# An antibody Fv against a Pseudoalteromonas carrier domain

## The starting design and its site

The target was a carrier domain-containing protein from Pseudoalteromonas, possibly just one domain of it. The binder was an antibody Fv with a heavy chain (HC) and a light chain (LC).

Target sequence: MATRESLLDYIQQFLEERGVLLASSSLESYNFVTEGALDSFEILTLTMGIEAHFSVEVSPELLLDEKNAIVGNLVSAVLGKA

Starting design: VH: QVQLQQSGADLVRPGASVKLSCTASGFTYSFFFIHWVKQRPEQGLEWIGRIAPNSGVQKYAPKFQDKATLTADTSSNTAYLQLSSLTSEDTAVYYCGRDDADASWGQGTTLTVSS VL: DIVMTQSQKLMSTSVGDRVSITCKASQIIDEPVAWYQQKPGQSPKPLIYLASKRYTGVPDRFTGSGSGTDFTLTINNVQSDDLADYFCLQFKQLPYTFGAGTKLELK

Computed backbone of the complex, before any changes:
Amino acid sequence: MATRESLLDYIQQFLEERGVLLASSSLESYNFVTEGALDSFEILTLTMGIEAHFSVEVSPELLLDEKNAIVGNLVSAVLGKA
Amino acid sequence: QVQLQQSGADLVRPGASVKLSCTASGFTYSFFFIHWVKQRPEQGLEWIGRIAPNSGVQKYAPKFQDKATLTADTSSNTAYLQLSSLTSEDTAVYYCGRDDADASWGQGTTLTVSS
Amino acid sequence: DIVMTQSQKLMSTSVGDRVSITCKASQIIDEPVAWYQQKPGQSPKPLIYLASKRYTGVPDRFTGSGSGTDFTLTINNVQSDDLADYFCLQFKQLPYTFGAGTKLELK
Repeated sequence: MATRESLLDYIQQFLEERGVLLASSSLESYNFVTEGALDSFEILTLTMGIEAHFSVEVSPELLLDEKNAIVGNLVSAVLGKA
Repeated sequence: QVQLQQSGADLVRPGASVKLSCTASGFTYSFFFIHWVKQRPEQGLEWIGRIAPNSGVQKYAPKFQDKATLTADTSSNTAYLQLSSLTSEDTAVYYCGRDDADASWGQGTTLTVSS
Repeated sequence: DIVMTQSQKLMSTSVGDRVSITCKASQIIDEPVAWYQQKPGQSPKPLIYLASKRYTGVPDRFTGSGSGTDFTLTINNVQSDDLADYFCLQFKQLPYTFGAGTKLELK
């Protein structure tokens, strides 16, 4: 079941697997695009992973809004579509 | 639509270094990563690495980690691929490309390494 | 590294045919697979991402399918303009890796 906590944990693990180590207190404000952490292929892999793991729909249009590259905003947008 | 214009063909000697360029035009506000790909007829396409131009953050395929250096100049909208200690194995066509939904590639730069 | 294998190097076809080009991954990928088309003297052009989603402007006669390790690009009603090289790419993990390509030519 998708919750704010479970989505944050998923994204944190995804970032950690790609060499991004963040304190949990810094996660929600992290911008994975402007920090250069994730390219477009990696963003597609992340959104597909969220869809599969949480059985939710994550539209590609959601990432057209650049504020949704901030982890906390992405989580809110995913939960808001429910 | 963003177009990627690559520098022209180059002929260089073994042991030299070369810097290939990739300039974006028609730029609109968005975040793009520039990827570099090497193409040889018998070895196919090989991903070299990518750079985030705004932050300068790079990632490389391990095979190219000691061969290639990626840089970017945001003031000129240009990304660069520098290849060092050139050998005949570096003779190839080099492409730059974006990875977004409209993914576009440059026209390619032919590099010939010959004595 | 994930190896992407295109077992068919060359395929002969006729205009109007249906052709299936395959790509096999050395480990489970699921969906982060793309397909590219390259005509002689041109740079690769994107066709498919996430195994089955078409890039903007790609005709619907191009369809992608597959998951796990086995992926297929299907071209329905082949046109003369479709004669090109076709490459798969995995982008599940770095380094991104391409298949060696399949050349589609006219019988």

All structures and binding effects here were model predictions, and experiments might show otherwise. Numbering runs sequentially along each chain, and residues without an HC or LC label belong to the target.

The starting design sat over a target loop, Gly36 to Asp39, and the helix after it. HC Phe33 lay against the loop, while HC Arg50 formed salt bridges with Asp39 and Glu42. Target Phe41 was surrounded by HC His35, HC Asp99, LC Leu89, LC Phe91 and LC Tyr96. Farther along the helix, the light chain covered Leu44, Thr45 and Met48.

Each candidate was built from, and compared with, the parent sequence, meaning the best design up to that point.

## Around target Asp39 and Phe41

The first candidate was HC R50G/LC F91Y. Besides its salt bridges, HC Arg50 hydrogen-bonded to the Ala37 backbone, and LC Phe91 rested against Phe41 and Leu44. With these replacements introduced, the predicted verdict for binding was impairment. The model could not place the variant reliably. Glycine removed a positive charge from an acidic patch and tyrosine added a hydroxyl near hydrophobic groups, so either could have been responsible.

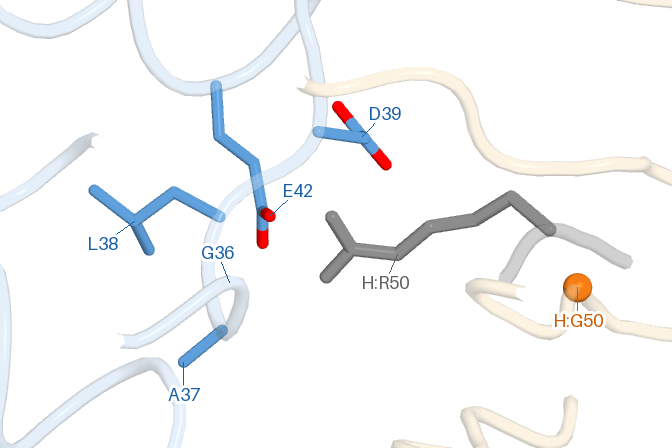
HC R50G near target Ala37, Asp39 and Glu42, with old side chains in gray, new ones in orange and target residues in blue. Each close-up shows one of several predicted models, with close polar atoms joined by dashes; the text counts only contacts that most of the models share.

Next came LC Y55V/Y96L. LC Tyr55 only grazed Phe41, whereas LC Tyr96 touched both Phe41 and Asp39 and hydrogen-bonded to the latter. In this variant, predicted recognition of the target was far poorer. No dependable binding geometry emerged. Leucine has neither the ring nor the hydroxyl of tyrosine, making LC position 96 the likelier cause, although it was not changed alone.

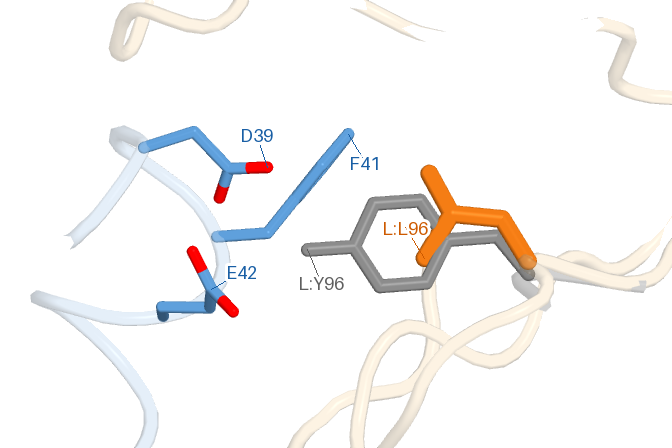
LC Y96L, laid onto the parent's pose, with target Asp39, Phe41 and Glu42.

## The rim from target Val33 to Gly36, and Arg18

HC S55A replaced a CDR-H2 serine that brushed Thr34, Glu35 and Gly36. The modeled complex suggested that it tightened binding, and it became the parent sequence. Alanine brushed the same residues, and HC Val57 lost its contact with Gly36, so the contacts did not explain the gain. A methyl group may simply have been easier to tuck against the target than a hydroxyl.

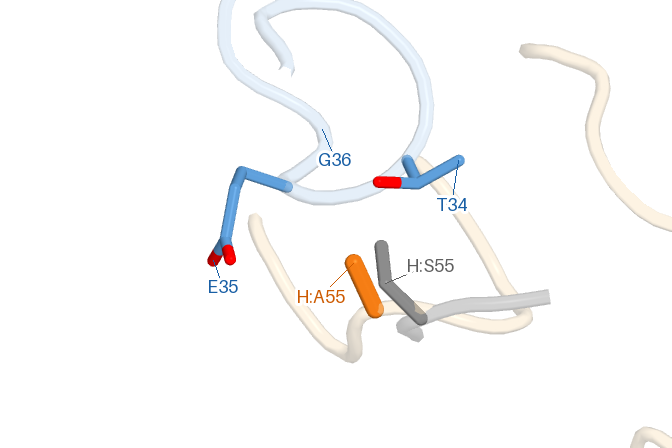
HC S55A beside target Thr34, Glu35 and Gly36.

LC K92I changed a CDR-L3 residue that made a backbone hydrogen bond to Arg18. With it in place, the binder appeared to match the parent in the model and was not kept. Isoleucine only skimmed Arg18 and Thr45. The hydrogen bond between the LC Phe91 backbone and Thr45 also disappeared, as did the contact of HC Phe31 with Thr34, suggesting that these interactions contributed little.

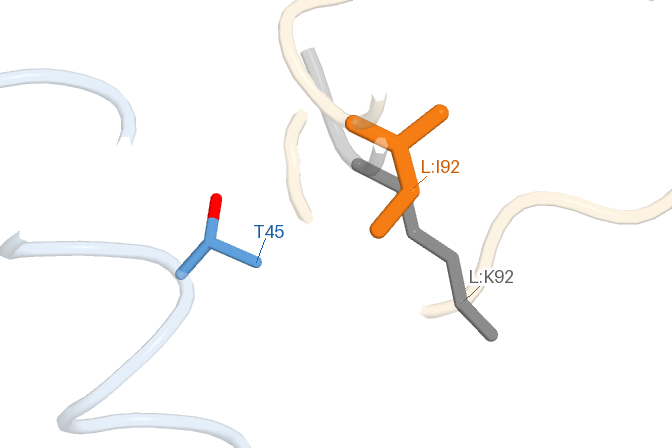
LC K92I next to target Thr45.

HC F31D/N54K replaced the phenylalanine lying against Thr34 and an asparagine with no lasting target contact. Of the parent and this variant, neither was predicted to be the better binder, so the parent stayed. HC Asp31 just reached Val33 and Thr34, and HC Lys54 found no partner. The ring at this edge seemed dispensable.

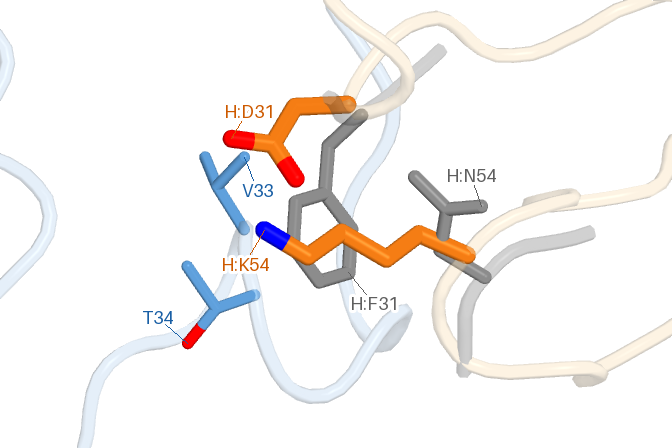
HC F31D/N54K with target Val33 and Thr34.

## Along the helix from target Phe41 to Met48

In LC E31A/Y96F, the original glutamate lay against Met48, and the tyrosine spanned Asp39 and Phe41. The computed verdict was strongly destabilizing for binding. The variant's position on the target was uncertain. Phenylalanine kept the ring but could not hydrogen-bond to Asp39. Both replacements of LC Tyr96 had therefore removed the hydroxyl and accompanied large losses, pointing to that bond, though each came with a second change.

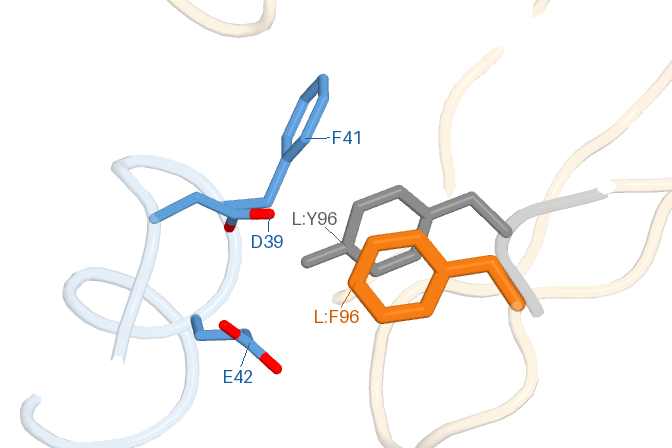
LC Y96F with target Asp39, Phe41 and Glu42.

HC F31D/A101L again replaced the ring touching Thr34, this time along with a CDR-H3 alanine that had no regular contact. When the pair was introduced, the predicted verdict was improvement, and both were carried forward. HC Asp31 settled against Val33 and HC Leu101 lightly touched Leu44, while HC Asp99 lost contact with Phe41. Extra hydrophobic reach toward Leu44 was a plausible reason, since F31D had brought no gain with its earlier partner, but A101L was not tested alone.

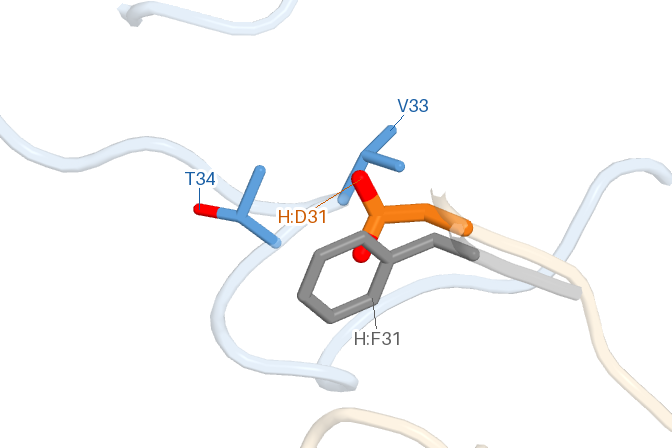
HC F31D facing target Val33 and Thr34.

## CDR-H3 and the target loop

HC D102E lengthened an acidic side chain that did not engage the target. In this variant, modeled recognition was intact, and the parent was retained. Glutamate made no steady contact either, so the same charge on a longer arm probably changed little.

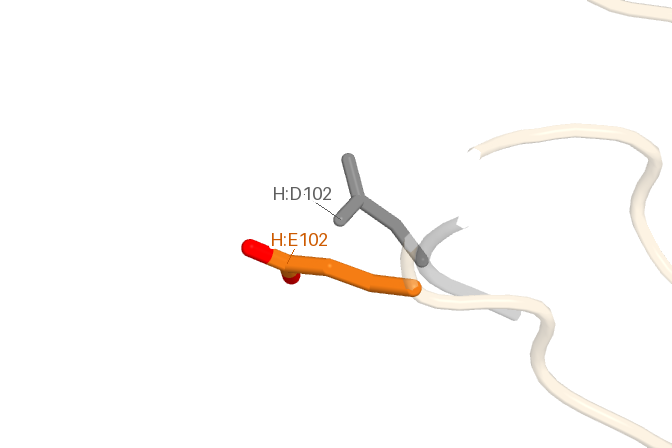
HC D102E, with no target residue close enough to draw.

HC F33L replaced the ring that covered Gly36, Leu38 and Asp39. The modeled complex suggested that it loosened binding, and it was discarded. Leucine kept only the Asp39 contact. Hydrophobicity alone was apparently insufficient: a broad, flat ring can lie along a loop, especially over a glycine, in a way that a branched side chain cannot.

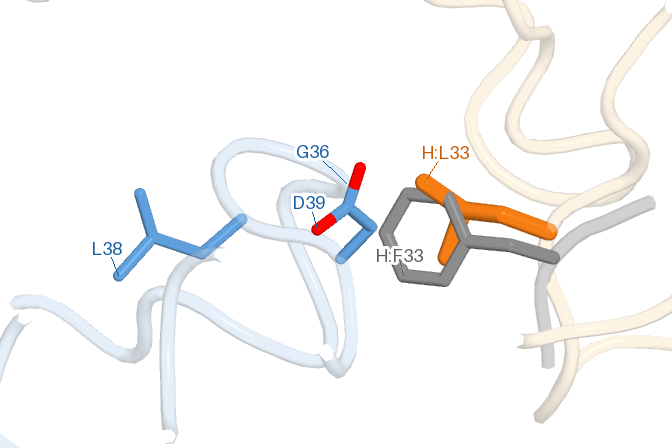
HC F33L against target Gly36, Leu38 and Asp39.

## Near target Glu42 and Met48

LC E31K/L94R changed the glutamate resting on Met48 and a leucine that grazed Glu42. With both in place, the binder appeared to outbind the parent in the model, and it became the new parent sequence. LC Lys31 still touched Met48, and LC Arg94 formed a salt bridge with Glu42, although HC Lys59 lost a hydrogen bond to the Arg18 backbone. The salt bridge was the most visible explanation, but both replacements added positive charge toward an acidic target and the credit could not be divided.

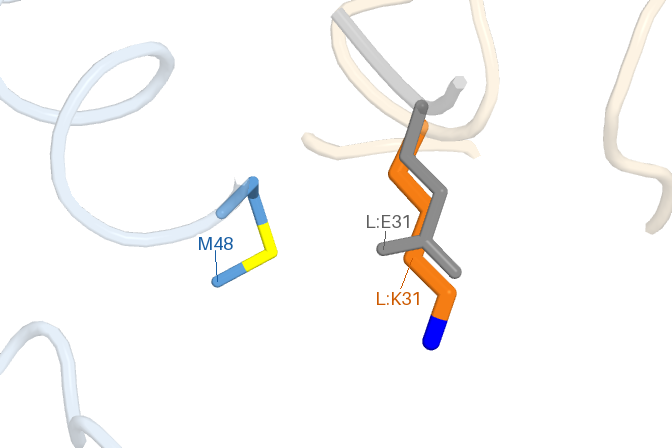
LC E31K beside target Met48.

## The heavy-chain periphery and target Ser40

HC Y29S/S30T altered two CDR-H1 residues without persistent target contacts. Between parent and variant, the prediction favored neither, and the parent stayed. The new residues also remained unengaged. HC Asp99 regained its contact with Phe41, evidently to little effect.

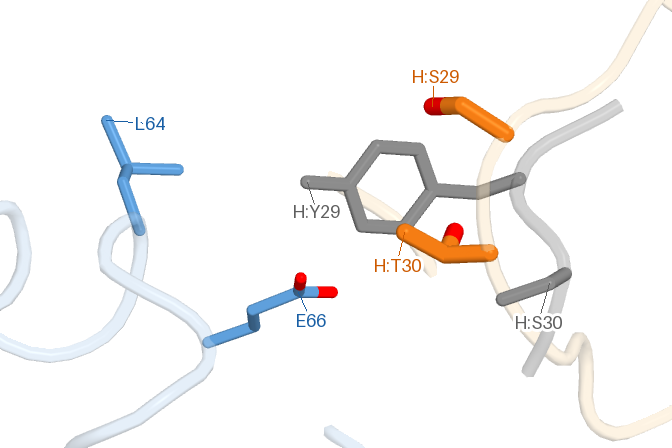
HC Y29S/S30T with target Leu64 and Glu66.

HC D100G removed a side chain at a position that brushed Ser40. The computed verdict was neutral for binding, and the replacement was not adopted. Glycine still brushed Ser40, while neighboring HC Asp99 lost a backbone hydrogen bond to it. The carboxylate at HC position 100 seemed unnecessary.

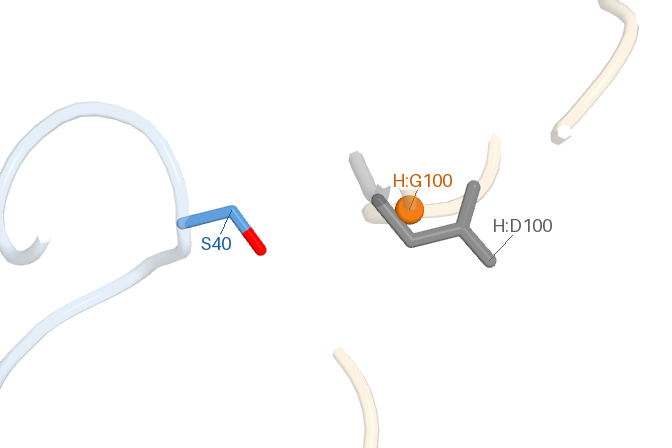
HC D100G near target Ser40.

HC Q58T/D102E involved two more residues that did not hold onto the target. On introducing them, the predicted verdict was no change, leaving the parent in place. Neither new side chain gained a contact, consistent with the result for D102E alone.

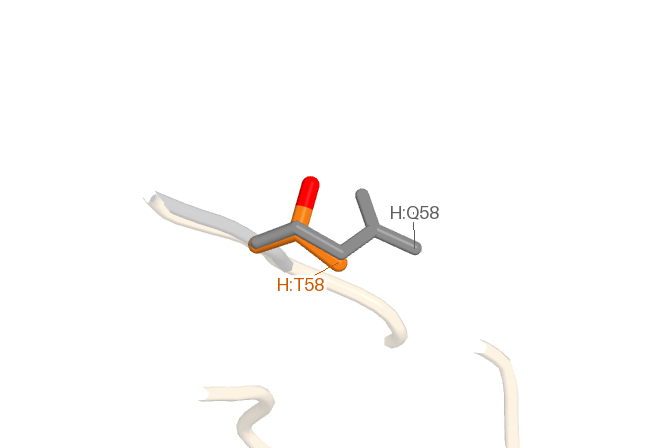
HC Q58T, with no target residue near enough to show.

## Target Pro60

LC K53G removed a CDR-L2 lysine that leaned on Pro60. In this variant, predicted recognition was poorer, and the lysine was kept. Glycine had no stable contact with the target. The lysine's hydrocarbon stem probably supplied useful packing against the proline ring, though lost charge or added flexibility could also have mattered.

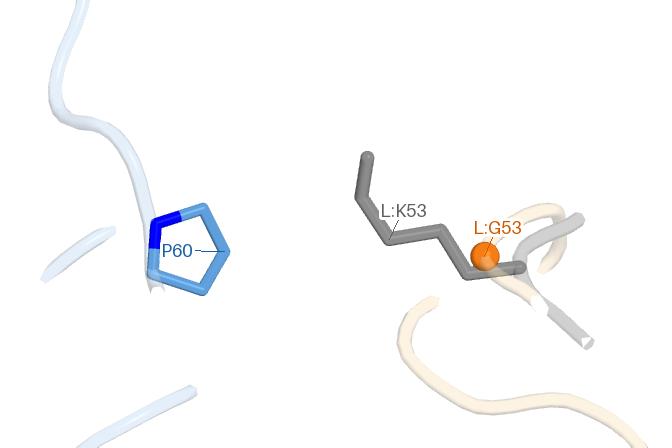
LC K53G opposite target Pro60.

## The surroundings of target Phe41

HC D31F/LC F91M restored phenylalanine where HC Asp31 by then had no steady contact, and replaced the ring touching Phe41 and Leu44. The LC Phe91 backbone also hydrogen-bonded to Thr45. The modeled complex suggested that the pair greatly loosened binding, and it was set aside. No reliable arrangement was found. Earlier parents had accommodated HC Phe31, so suspicion fell mainly on flexible methionine standing in for a rigid ring, although that change was not isolated.

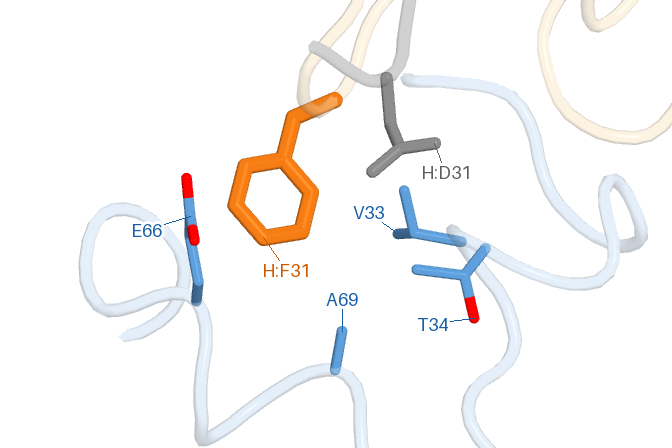
HC D31F, laid onto the parent's pose, with target Val33, Thr34, Glu66 and Ala69.

HC F33P/H35Y replaced the ring over Gly36, Leu38 and Asp39 and the histidine touching Asp39 and Phe41. With these in place, the binder was predicted to underperform the parent, which was retained. Neither new residue held a target contact. HC Arg50 lost both salt bridges and shifted its hydrogen bond from the Ala37 backbone to that of Leu38. Added packing of HC Leu101 with Leu44 and LC Pro32 with Met48 did not compensate. The pair seemed to disturb the whole grip on the loop.

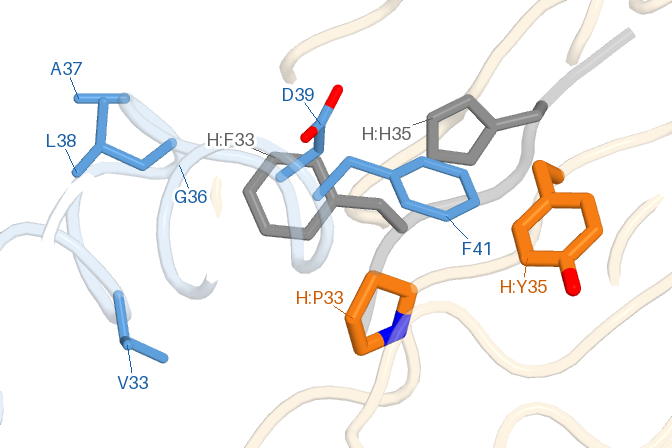
HC F33P/H35Y with target Gly36, Leu38, Asp39 and Phe41.

## What the target favored

The best design overall carried HC F31D/S55A/A101L and LC E31K/L94R. It was predicted to bind far better than the starting design, with a confidently modeled interface.

Final design: VH: QVQLQQSGADLVRPGASVKLSCTASGFTYSDFFIHWVKQRPEQGLEWIGRIAPNAGVQKYAPKFQDKATLTADTSSNTAYLQLSSLTSEDTAVYYCGRDDLDASWGQGTTLTVSS VL: DIVMTQSQKLMSTSVGDRVSITCKASQIIDKPVAWYQQKPGQSPKPLIYLASKRYTGVPDRFTGSGSGTDFTLTINNVQSDDLADYFCLQFKQRPYTFGAGTKLELK

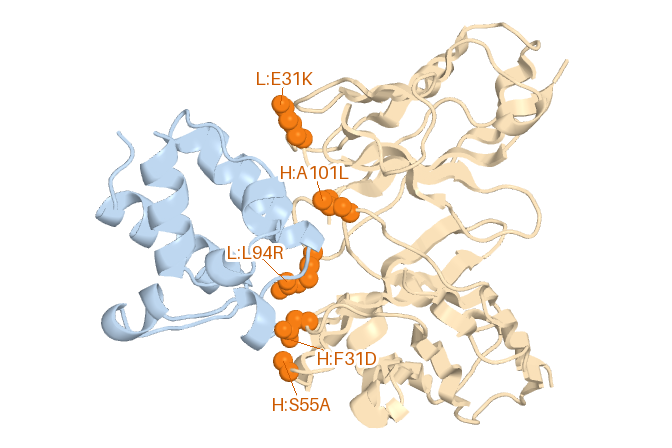
The whole final complex, with the target in pale blue, the binder in pale orange and side chains that differ from the start as orange spheres.

The predictions favored positive and hydrogen-bonding partners for the target's acidic patch: arginine at HC 50 for Asp39 and Glu42, arginine at LC 94 for Glu42, and tyrosine at LC 96 for Asp39. They also favored a flat aromatic at HC 33 over the loop, and a close-fitting enclosure for Phe41 made of HC His35, LC Leu89, LC Phe91 and LC Tyr96.

At the edges, they favored a small nonpolar residue at HC 55 and a long side chain at LC 53 against Pro60. LC Lys31 by Met48 and HC Leu101 near Leu44 were supported only as members of pairs. Replacements at HC 29, 30, 58, 100 and 102 and at LC 92 offered no predicted gain.

The clearest things to avoid, each predicted to weaken binding alone, were leucine at HC 33 and glycine at LC 53. Paired replacements also argued against removing the charge of HC Arg50 or the hydroxyl of LC Tyr96, and against altering the rings of HC His35 and LC Phe91.